# A nanobody against a bacterial integrase DNA-binding domain

The surface this nanobody covered ran across several strands, over a loop and onto a neighbouring helix, mixing hydrophobic patches with charged side chains. It belonged to a bacterial integrase DNA-binding domain-containing protein. All structures here were computed, and every change in binding was a model's estimate of interface quality, not a measurement.

Target sequence: MPRTVAPLTDTEIRKSKKQRLFDGGGLMLERLPSGARIWRLRYIRPSGARNRISLGAYPEVSLANARKRRDEVRALLRKGLELRRSSSPAVDGSE

Starting nanobody: DVQLQASGGGSVQAGGSLRLSCVASQNITVNYSLGWYRQVPGSQRERVALITIVRADYAGSVEGRFTISRDNAKNSIYLQMNNLKPEDSAVYYCRAIMDDDYWGQGTQVTVSS

Folding the sequences together gives this model.
């Protein structure tokens, strides 16, 4: 049977010393060389290419908010939409 | 290895505006999360604004007054600060997060009543 990743709990996040903790759906919490703990999301673009993004730092981005951001990205991918590119005058979210 | 250079701080009267800029030494892609933080002496740095690929988020104390933005063609991050209050006085730091956690050197903002 394929293994699924058990969802994280806040207790695991607070107590764990692991470099990487996985919540499923491509969401992980990773400890960087700086010591910061960063939410990352891995996913496959509509083109088939792999991608990895940062969703912000724990604890200022909570587990609940990281999950919400994961679900938002994955909803856009289900609609076949590309996420915003790095080029030309970019104004995030509000414009 | 990304270096960040923050600028645009200064002194302003309450109710005034400032625009902070942060220039990265290398291309910052949409994959980065980018932020502005502030610190007063004796306190921890606090998040002021964070921008990711899907949204921008703000601390409650600045929501509606501050706007984070990015210009990827210029490798730049901005913080537009309107209706400034004395409690906004702090050193402001930009931050970029992807493969590692990168911080700018800070720029002082002083708001007088």
């Amino acid at each position: 049977m394929p293994r699924t990743v058990a969802p994280l709990t806040d207790t695991e996040i607070r107590k764990s010393k692991k470099q990487r903790l996985f919540d499923g759906g491509g969401l992980m919490l990773e400890r960087l060389p700086s010591g910061a703990r960063i939410w990352r999301l891995r996913y496959i673009r509509p083109s088939g290419a792999r991608n990895r993004i940062s969703l912000g730092a724990y604890p200022e981005v909570s587990l609940a908010n990281a999950r919400k951001r994961r679900d938002e990205v994955r909803a856009l991918l289900r609609k076949g939409l590309e996420l915003r590119r790095s080029s030309s005058p970019a104004v995030d979210g509000s414009e | 290895d990304v270096q960040l250079q923050a600028s645009g701080g200064g002194s302003v009267q309450a109710g005034g505006s400032l625009r902070l800029s942060c220039v990265a030494s290398q291309n910052i892609t949409v994959n980065y999360s980018l932020g502005w933080y502030r610190q007063v002496p004796g306190s921890q740095r606090e998040r002021v604004a964070l921008i990711t690929i899907v949204r921008a988020d703000y601390a409650g104390s600045v929501e509606g007054r501050f706007t984070i933005s990015r210009d990827n063609a210029k490798n730049s991050i901005y913080l537009q600060m309107n209706n400034l209050k004395p409690e906004d006085s702090a050193v402001y730091y930009c931050r970029a997060i992807m493969d590692d956690d990168y911080w700018g050197q800070g720029t002082q903002v002083t708001v007088s009543s």

Residues were numbered sequentially along each chain, without an antibody numbering scheme. At the start, the nanobody's CDR1 lay along the target strand carrying Ser54, CDR2 faced the helix carrying Arg69, and CDR3 reached toward target Ile38 and Arg40. Every edit was in the nanobody, and each mutant was compared with the parent sequence, the best design up to that point.

## Tyr32 to Pro and Asp101 to Glu

This pair was predicted to weaken binding. Tyr32 in CDR1 had only grazed target Ser54, while Asp101 in CDR3 had rested on target Ala36. The mutant could not be placed with confidence. Proline may have distorted the backbone beside nanobody Asn31, which paired with the target strand, but the edits were not separated.

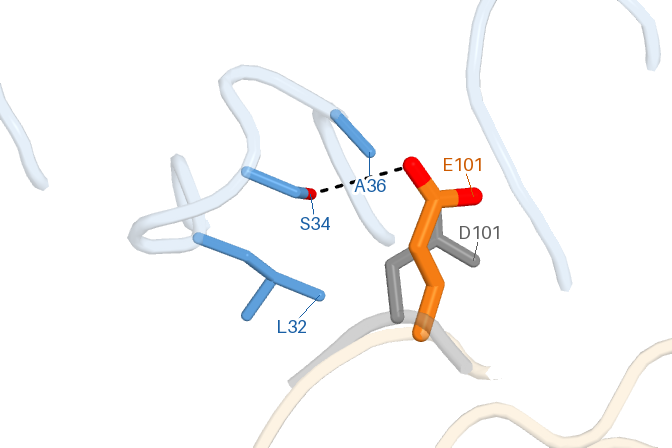
Asp101 to Glu near target Leu32, Ser34 and Ala36, with the old side chain gray, the new one orange and target residues blue. Throughout, dashed lines are the polar contacts of just the one model drawn; the text counts only contacts that most of the models share.

## Val30 to Ile, Ser33 to Ala and Arg55 to Gly

Predicted binding was reduced, and no reliable pose emerged. In CDR1, Val30 had touched target Arg84 through Ser86, and Ser33 had hydrogen-bonded to target Ser54. In CDR2, Arg55 had formed a salt bridge with target Glu72. Alanine and glycine could not replace those side-chain bonds, though the cause remained uncertain.

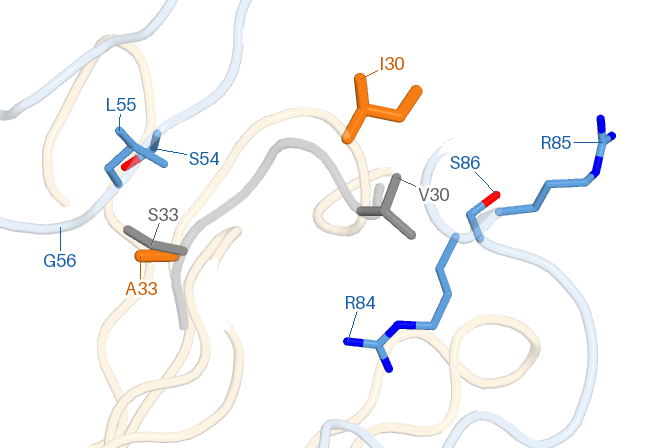
Val30 to Ile and Ser33 to Ala, laid onto the parent pose near target Ser54 and Arg84 through Ser86.

## Arg55 to Lys and Asp100 to Pro

The predicted effect was strongly negative, again without a trustworthy pose. Lysine kept the positive charge that had sat near target Glu72, Lys68 and Arg69. Proline replaced an aspartate lying against target Pro33, and may have restricted the CDR3 turn.

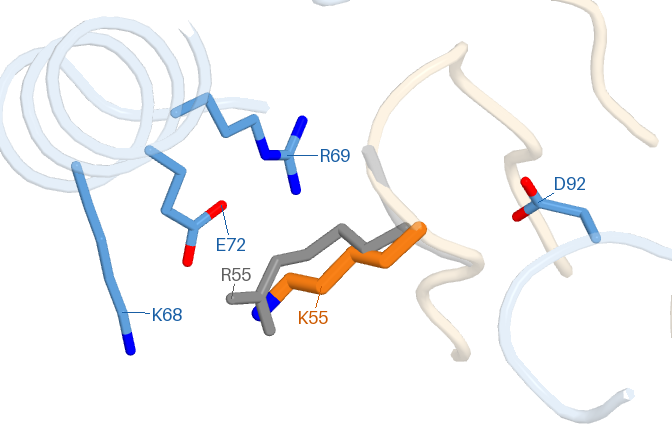
Arg55 to Lys, laid onto the parent pose near target Lys68, Arg69 and Glu72.

## Val30 to Ile, Ile51 to Leu and Arg55 to Gly

Together these were predicted to strengthen binding, and the mutant became the parent sequence. None of the new residues touched the target steadily, but nanobody Leu50 now met target Gly56. Removing Arg55 sacrificed its salt bridge while perhaps relieving repulsion from target Lys68 and Arg69. That could not be the whole explanation, since the same edits at 30 and 55 had lost ground alongside Ser33 to Ala.

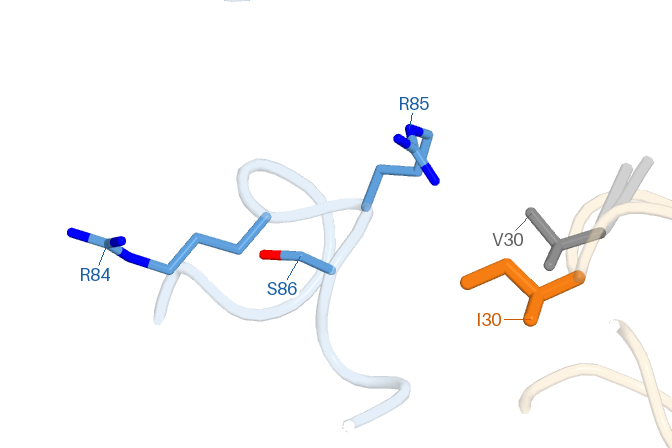
Val30 to Ile beside target Arg84, Arg85 and Ser86.

## Asp100 to Phe and Asp101 to Leu

Predicted binding fell sharply. These CDR3 aspartates had rested against target Pro33 and Ala36, and the mutant had no dependable pose. Although those partners were nonpolar, the large hydrophobic replacements may have been too bulky for this edge of the site.

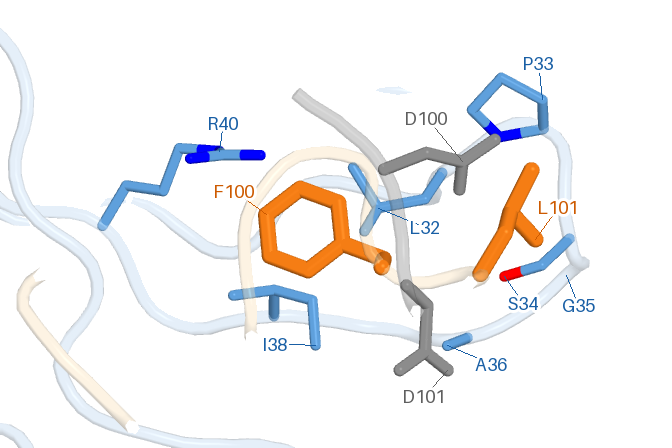
Asp100 to Phe and Asp101 to Leu, laid onto the parent pose near target Leu32 through Ala36.

## Tyr32 to Asp and Asp99 to Arg

Predicted binding was improved, and both edits were carried forward. Asp32 only brushed target Ser54, as tyrosine had. Asp99 had by then been scarcely touching target Arg40, whereas Arg99 hydrogen-bonded to it through the backbone. The pose shifted, bringing nanobody Ile53 against the target's own Ile53, and nanobody Ile97 against target Gly56. The gain may have come from this reseating, since arginine offered no charge attraction to a basic patch.

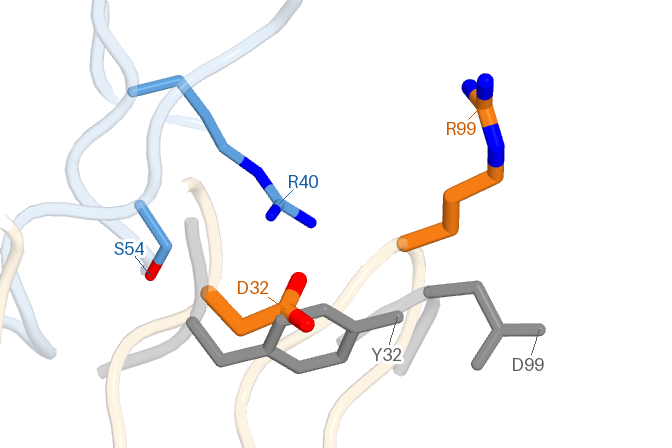
Asp99 to Arg and Tyr32 to Asp, with target Arg40 and Ser54.

## Thr29 to Ser and Ile30 to Phe

Predicted binding was essentially unchanged, so the parent sequence stayed. Neither CDR1 position held a steady contact before or after, which probably explained why even an aromatic ring made little difference.

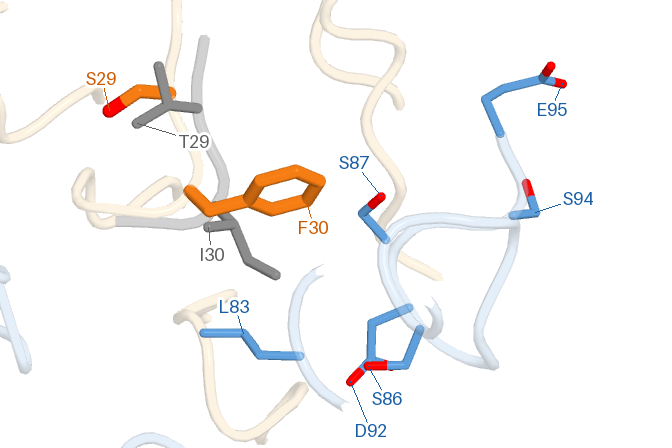
Ile30 to Phe and Thr29 to Ser, with target Leu83, Ser86 and Ser87.

## Thr52 to Asp and Arg99 to Phe

Here the predicted effect was negative. Thr52 in CDR2 had packed against target Leu55, while Asp52 formed a salt bridge with target Arg69. However, nanobody Asp57 lost its own bridge to that arginine, and nanobody Ser33 lost its hydrogen bond to target Ser54. Phe99 kept the backbone bond to target Arg40. The new charge pair seemed merely to displace an existing one, at the cost of packing.

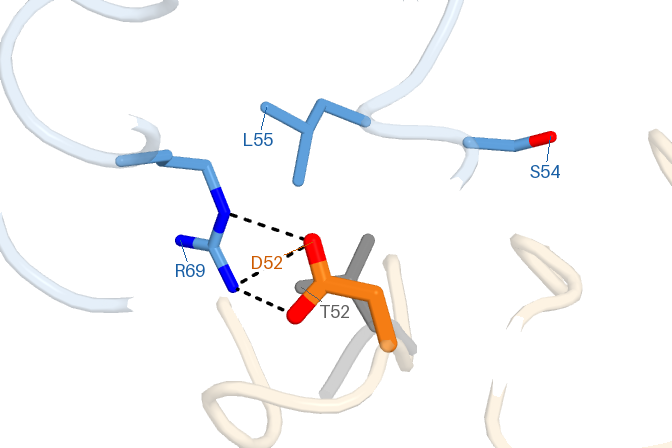
Thr52 to Asp near target Ser54, Leu55 and Arg69.

## Leu50 to Asn and Ile97 to Pro

These edits were predicted to weaken binding greatly, and left the pose unresolved. Leu50 in CDR2 and Ile97 in CDR3 had both met target Gly56, with Ile97 also covering target Ile38. A polar amide and a backbone-constraining ring were probably poor substitutes for that hydrophobic cover.

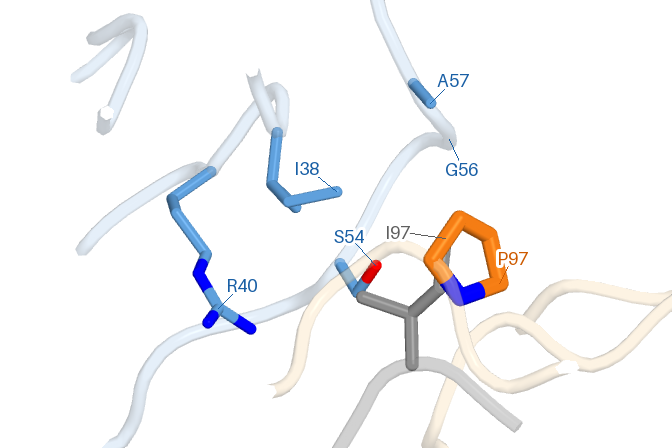
Ile97 to Pro, laid onto the parent pose near target Ile38, Ser54 and Gly56.

## Ser33 to Ala and Asp100 to Gly

The predicted effect was positive, making this mutant the parent sequence. Ala33 gave up the hydrogen bond to target Ser54 but still packed against it, and nanobody Ile97 gained a backbone hydrogen bond to that serine. Gly100, like the aspartate, hardly reached target Leu32. The smaller residues may have let CDR3 settle closer. Ala33 had earlier been part of a losing mutant, so context appeared to matter.

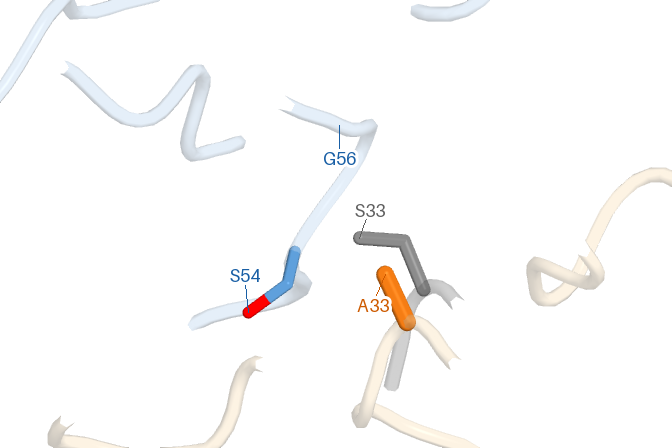
Ser33 to Ala beside target Ser54 and Gly56.

## Leu51 to Ile, Thr52 to Asp and Val54 to Leu

Predicted binding was much reduced. Position 51 still had no steady contact, and Leu54 touched target Arg69, Glu72 and Val73 as valine had. Asp52 again traded packing on target Leu55 for a bridge to Arg69, and nanobody Asp57 again lost its bridge. Nanobody Arg47 also moved away from that arginine. The repeated exchange cast suspicion on Asp52, without isolating it.

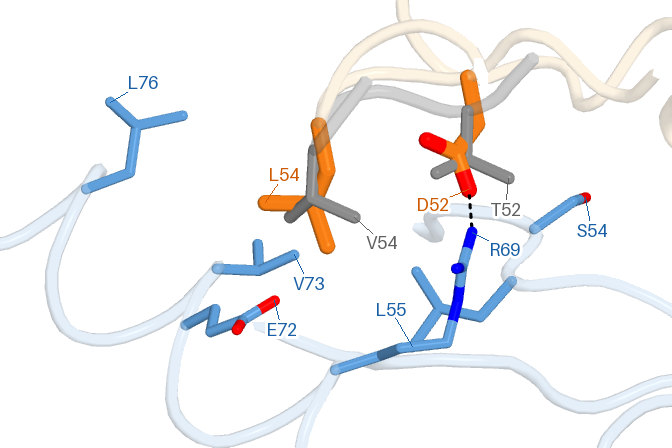
Val54 to Leu and Thr52 to Asp near target Leu55, Arg69, Glu72 and Val73.

## Ile53 to Lys and Arg99 to Phe

This combination had a large negative predicted effect and yielded no convincing pose. Nanobody Ile53 had nestled against target Ile53 and Val73, a greasy patch where a charged lysine would probably be costly. Phe99 removed a positive charge near target Arg52, but any benefit was not apparent.

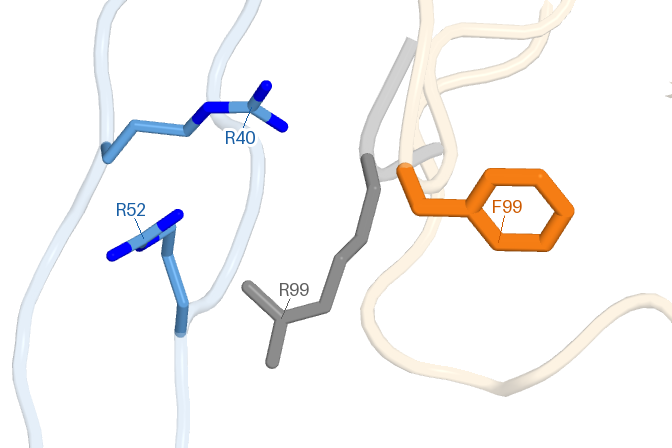
Arg99 to Phe, laid onto the parent pose beside target Arg40 and Arg52.

## Ala33 to Ser and Val54 to His

Binding was predicted to weaken markedly. His54 gained a hydrogen bond to target Glu72 but lost valine's contact with target Val73. Ser33 touched target Ser54 without recovering its old hydrogen bond, and nanobody Ile97 lost both its packing and its backbone bond there. The new polar contact apparently did not repay these losses.

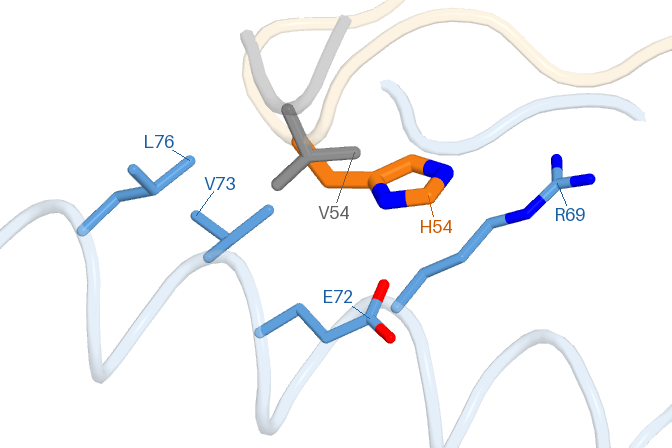
Val54 to His near target Arg69, Glu72, Val73 and Leu76.

## Ile53 to Phe and Gly100 to Ser

Predicted binding dropped steeply, and the mutant could not be positioned reliably. Phenylalanine kept the hydrophobic character facing target Ile53 and Val73, but its ring may have fitted poorly. Serine, at a position with little contact, could also have altered the CDR3 turn.

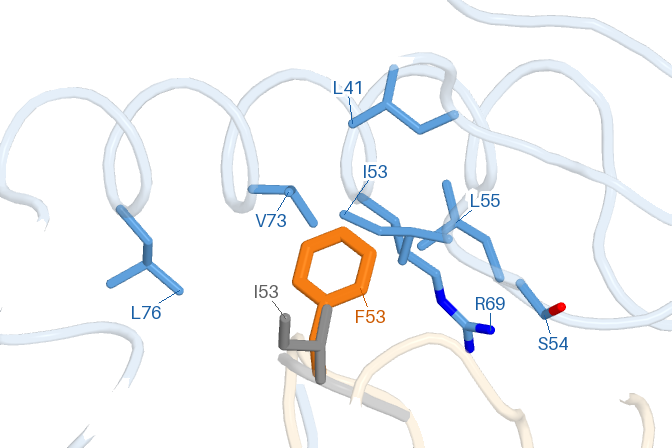
Ile53 to Phe, laid onto the parent pose near target Ile53, Leu55, Val73 and Leu76.

## Asn31 to Thr and Leu50 to Trp

The pair was predicted to weaken binding substantially. Thr31 preserved asparagine's packing on target Ile53 and its backbone pairing with target Ser54. Leu50 had lightly touched target Leu55, Gly56, Val61 and Arg69, whereas Trp50 pressed on Gly56. These contacts did not explain so large a loss.

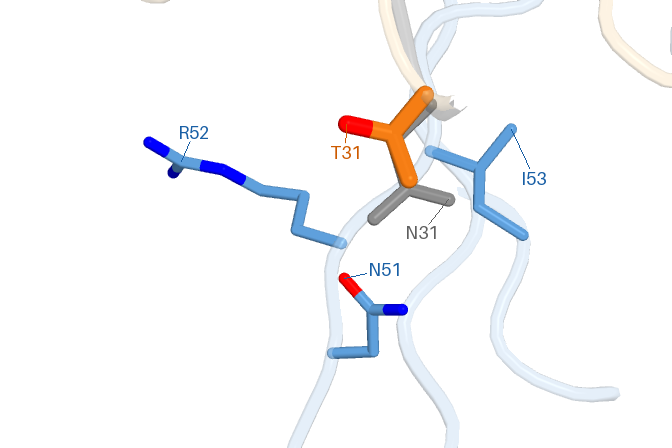
Asn31 to Thr beside target Asn51, Arg52 and Ile53.

## Asp32 to Asn, Ala56 to Leu and Arg99 to Phe

The predicted effect was heavily negative, with no credible pose. Asp32 had only skimmed target Ser54, Ala56 in CDR2 had no steady partner, and Arg99 had bonded to target Arg40 through its backbone. Every mutant carrying Phe99 had now lost ground, though always alongside other edits.

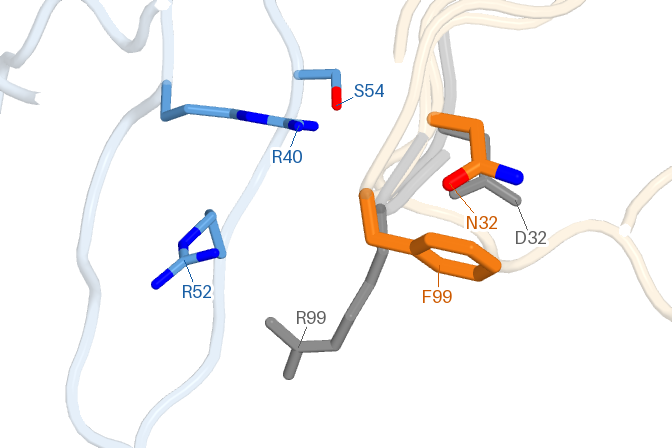
Arg99 to Phe and Asp32 to Asn, laid onto the parent pose near target Arg40, Arg52 and Ser54.

## Gly55 to Ile, Asp57 to Asn and Tyr58 to Phe

With these CDR2 edits, predicted binding was reduced. The pose shifted, Ile55 gained contact with target Glu72, and nanobody Ile30 met target Leu83. Position 58 remained without a steady partner. Asn57 made a hydrogen bond to target Arg69 in place of the salt bridge, and losing that charge attraction may have outweighed the added packing.

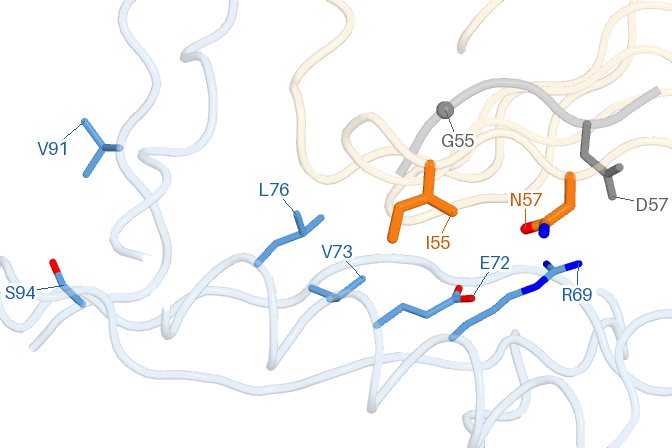
Asp57 to Asn and Gly55 to Ile near target Arg69, Glu72 and Val73.

## What this target wanted from a binder

The best design was the mutant that introduced Ala33 and Gly100, having inherited Ile30, Leu51, Gly55, Asp32 and Arg99. Its predicted binding was far better than the start's, though the modelled interface was only moderately confident.

Final nanobody: DVQLQASGGGSVQAGGSLRLSCVASQNITINDALGWYRQVPGSQRERVALLTIVGADYAGSVEGRFTISRDNAKNSIYLQMNNLKPEDSAVYYCRAIMRGDYWGQGTQVTVSS

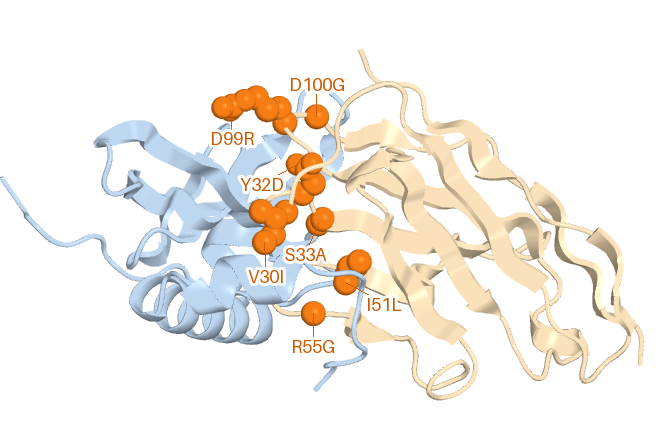
The final complex, with the target pale blue, the nanobody pale orange and side chains differing from the start as orange spheres.

The predictions favored backbone hydrogen bonds to the target's strands, from nanobody Asn31 and Ile97 to target Ser54, and from nanobody Met98 and Arg99 to target Arg40. Around these they favored modestly sized side chains: nanobody Thr52 on target Leu55, the aliphatic Ile53 and Val54 against target Val73, and Ile97 over target Ile38 and Gly56. Charge pairs completed the interface, with nanobody Asp57 meeting target Arg69, and nanobody Arg95 meeting target Glu60, which framework Tyr37 also hydrogen-bonded.

Small residues at nanobody positions 33, 55 and 100 accompanied predicted gains, while positions 29 and 30 appeared tolerant. The predictions disfavored mutants with a competing acid at 52, a neutral amide at 57, phenylalanine at 99, or proline in the contacting loops. They also disfavored those that replaced the aliphatic residues at 50, 53 or 54 with polar or aromatic ones. Because edits always came in groups, these preferences remained inferences from combinations.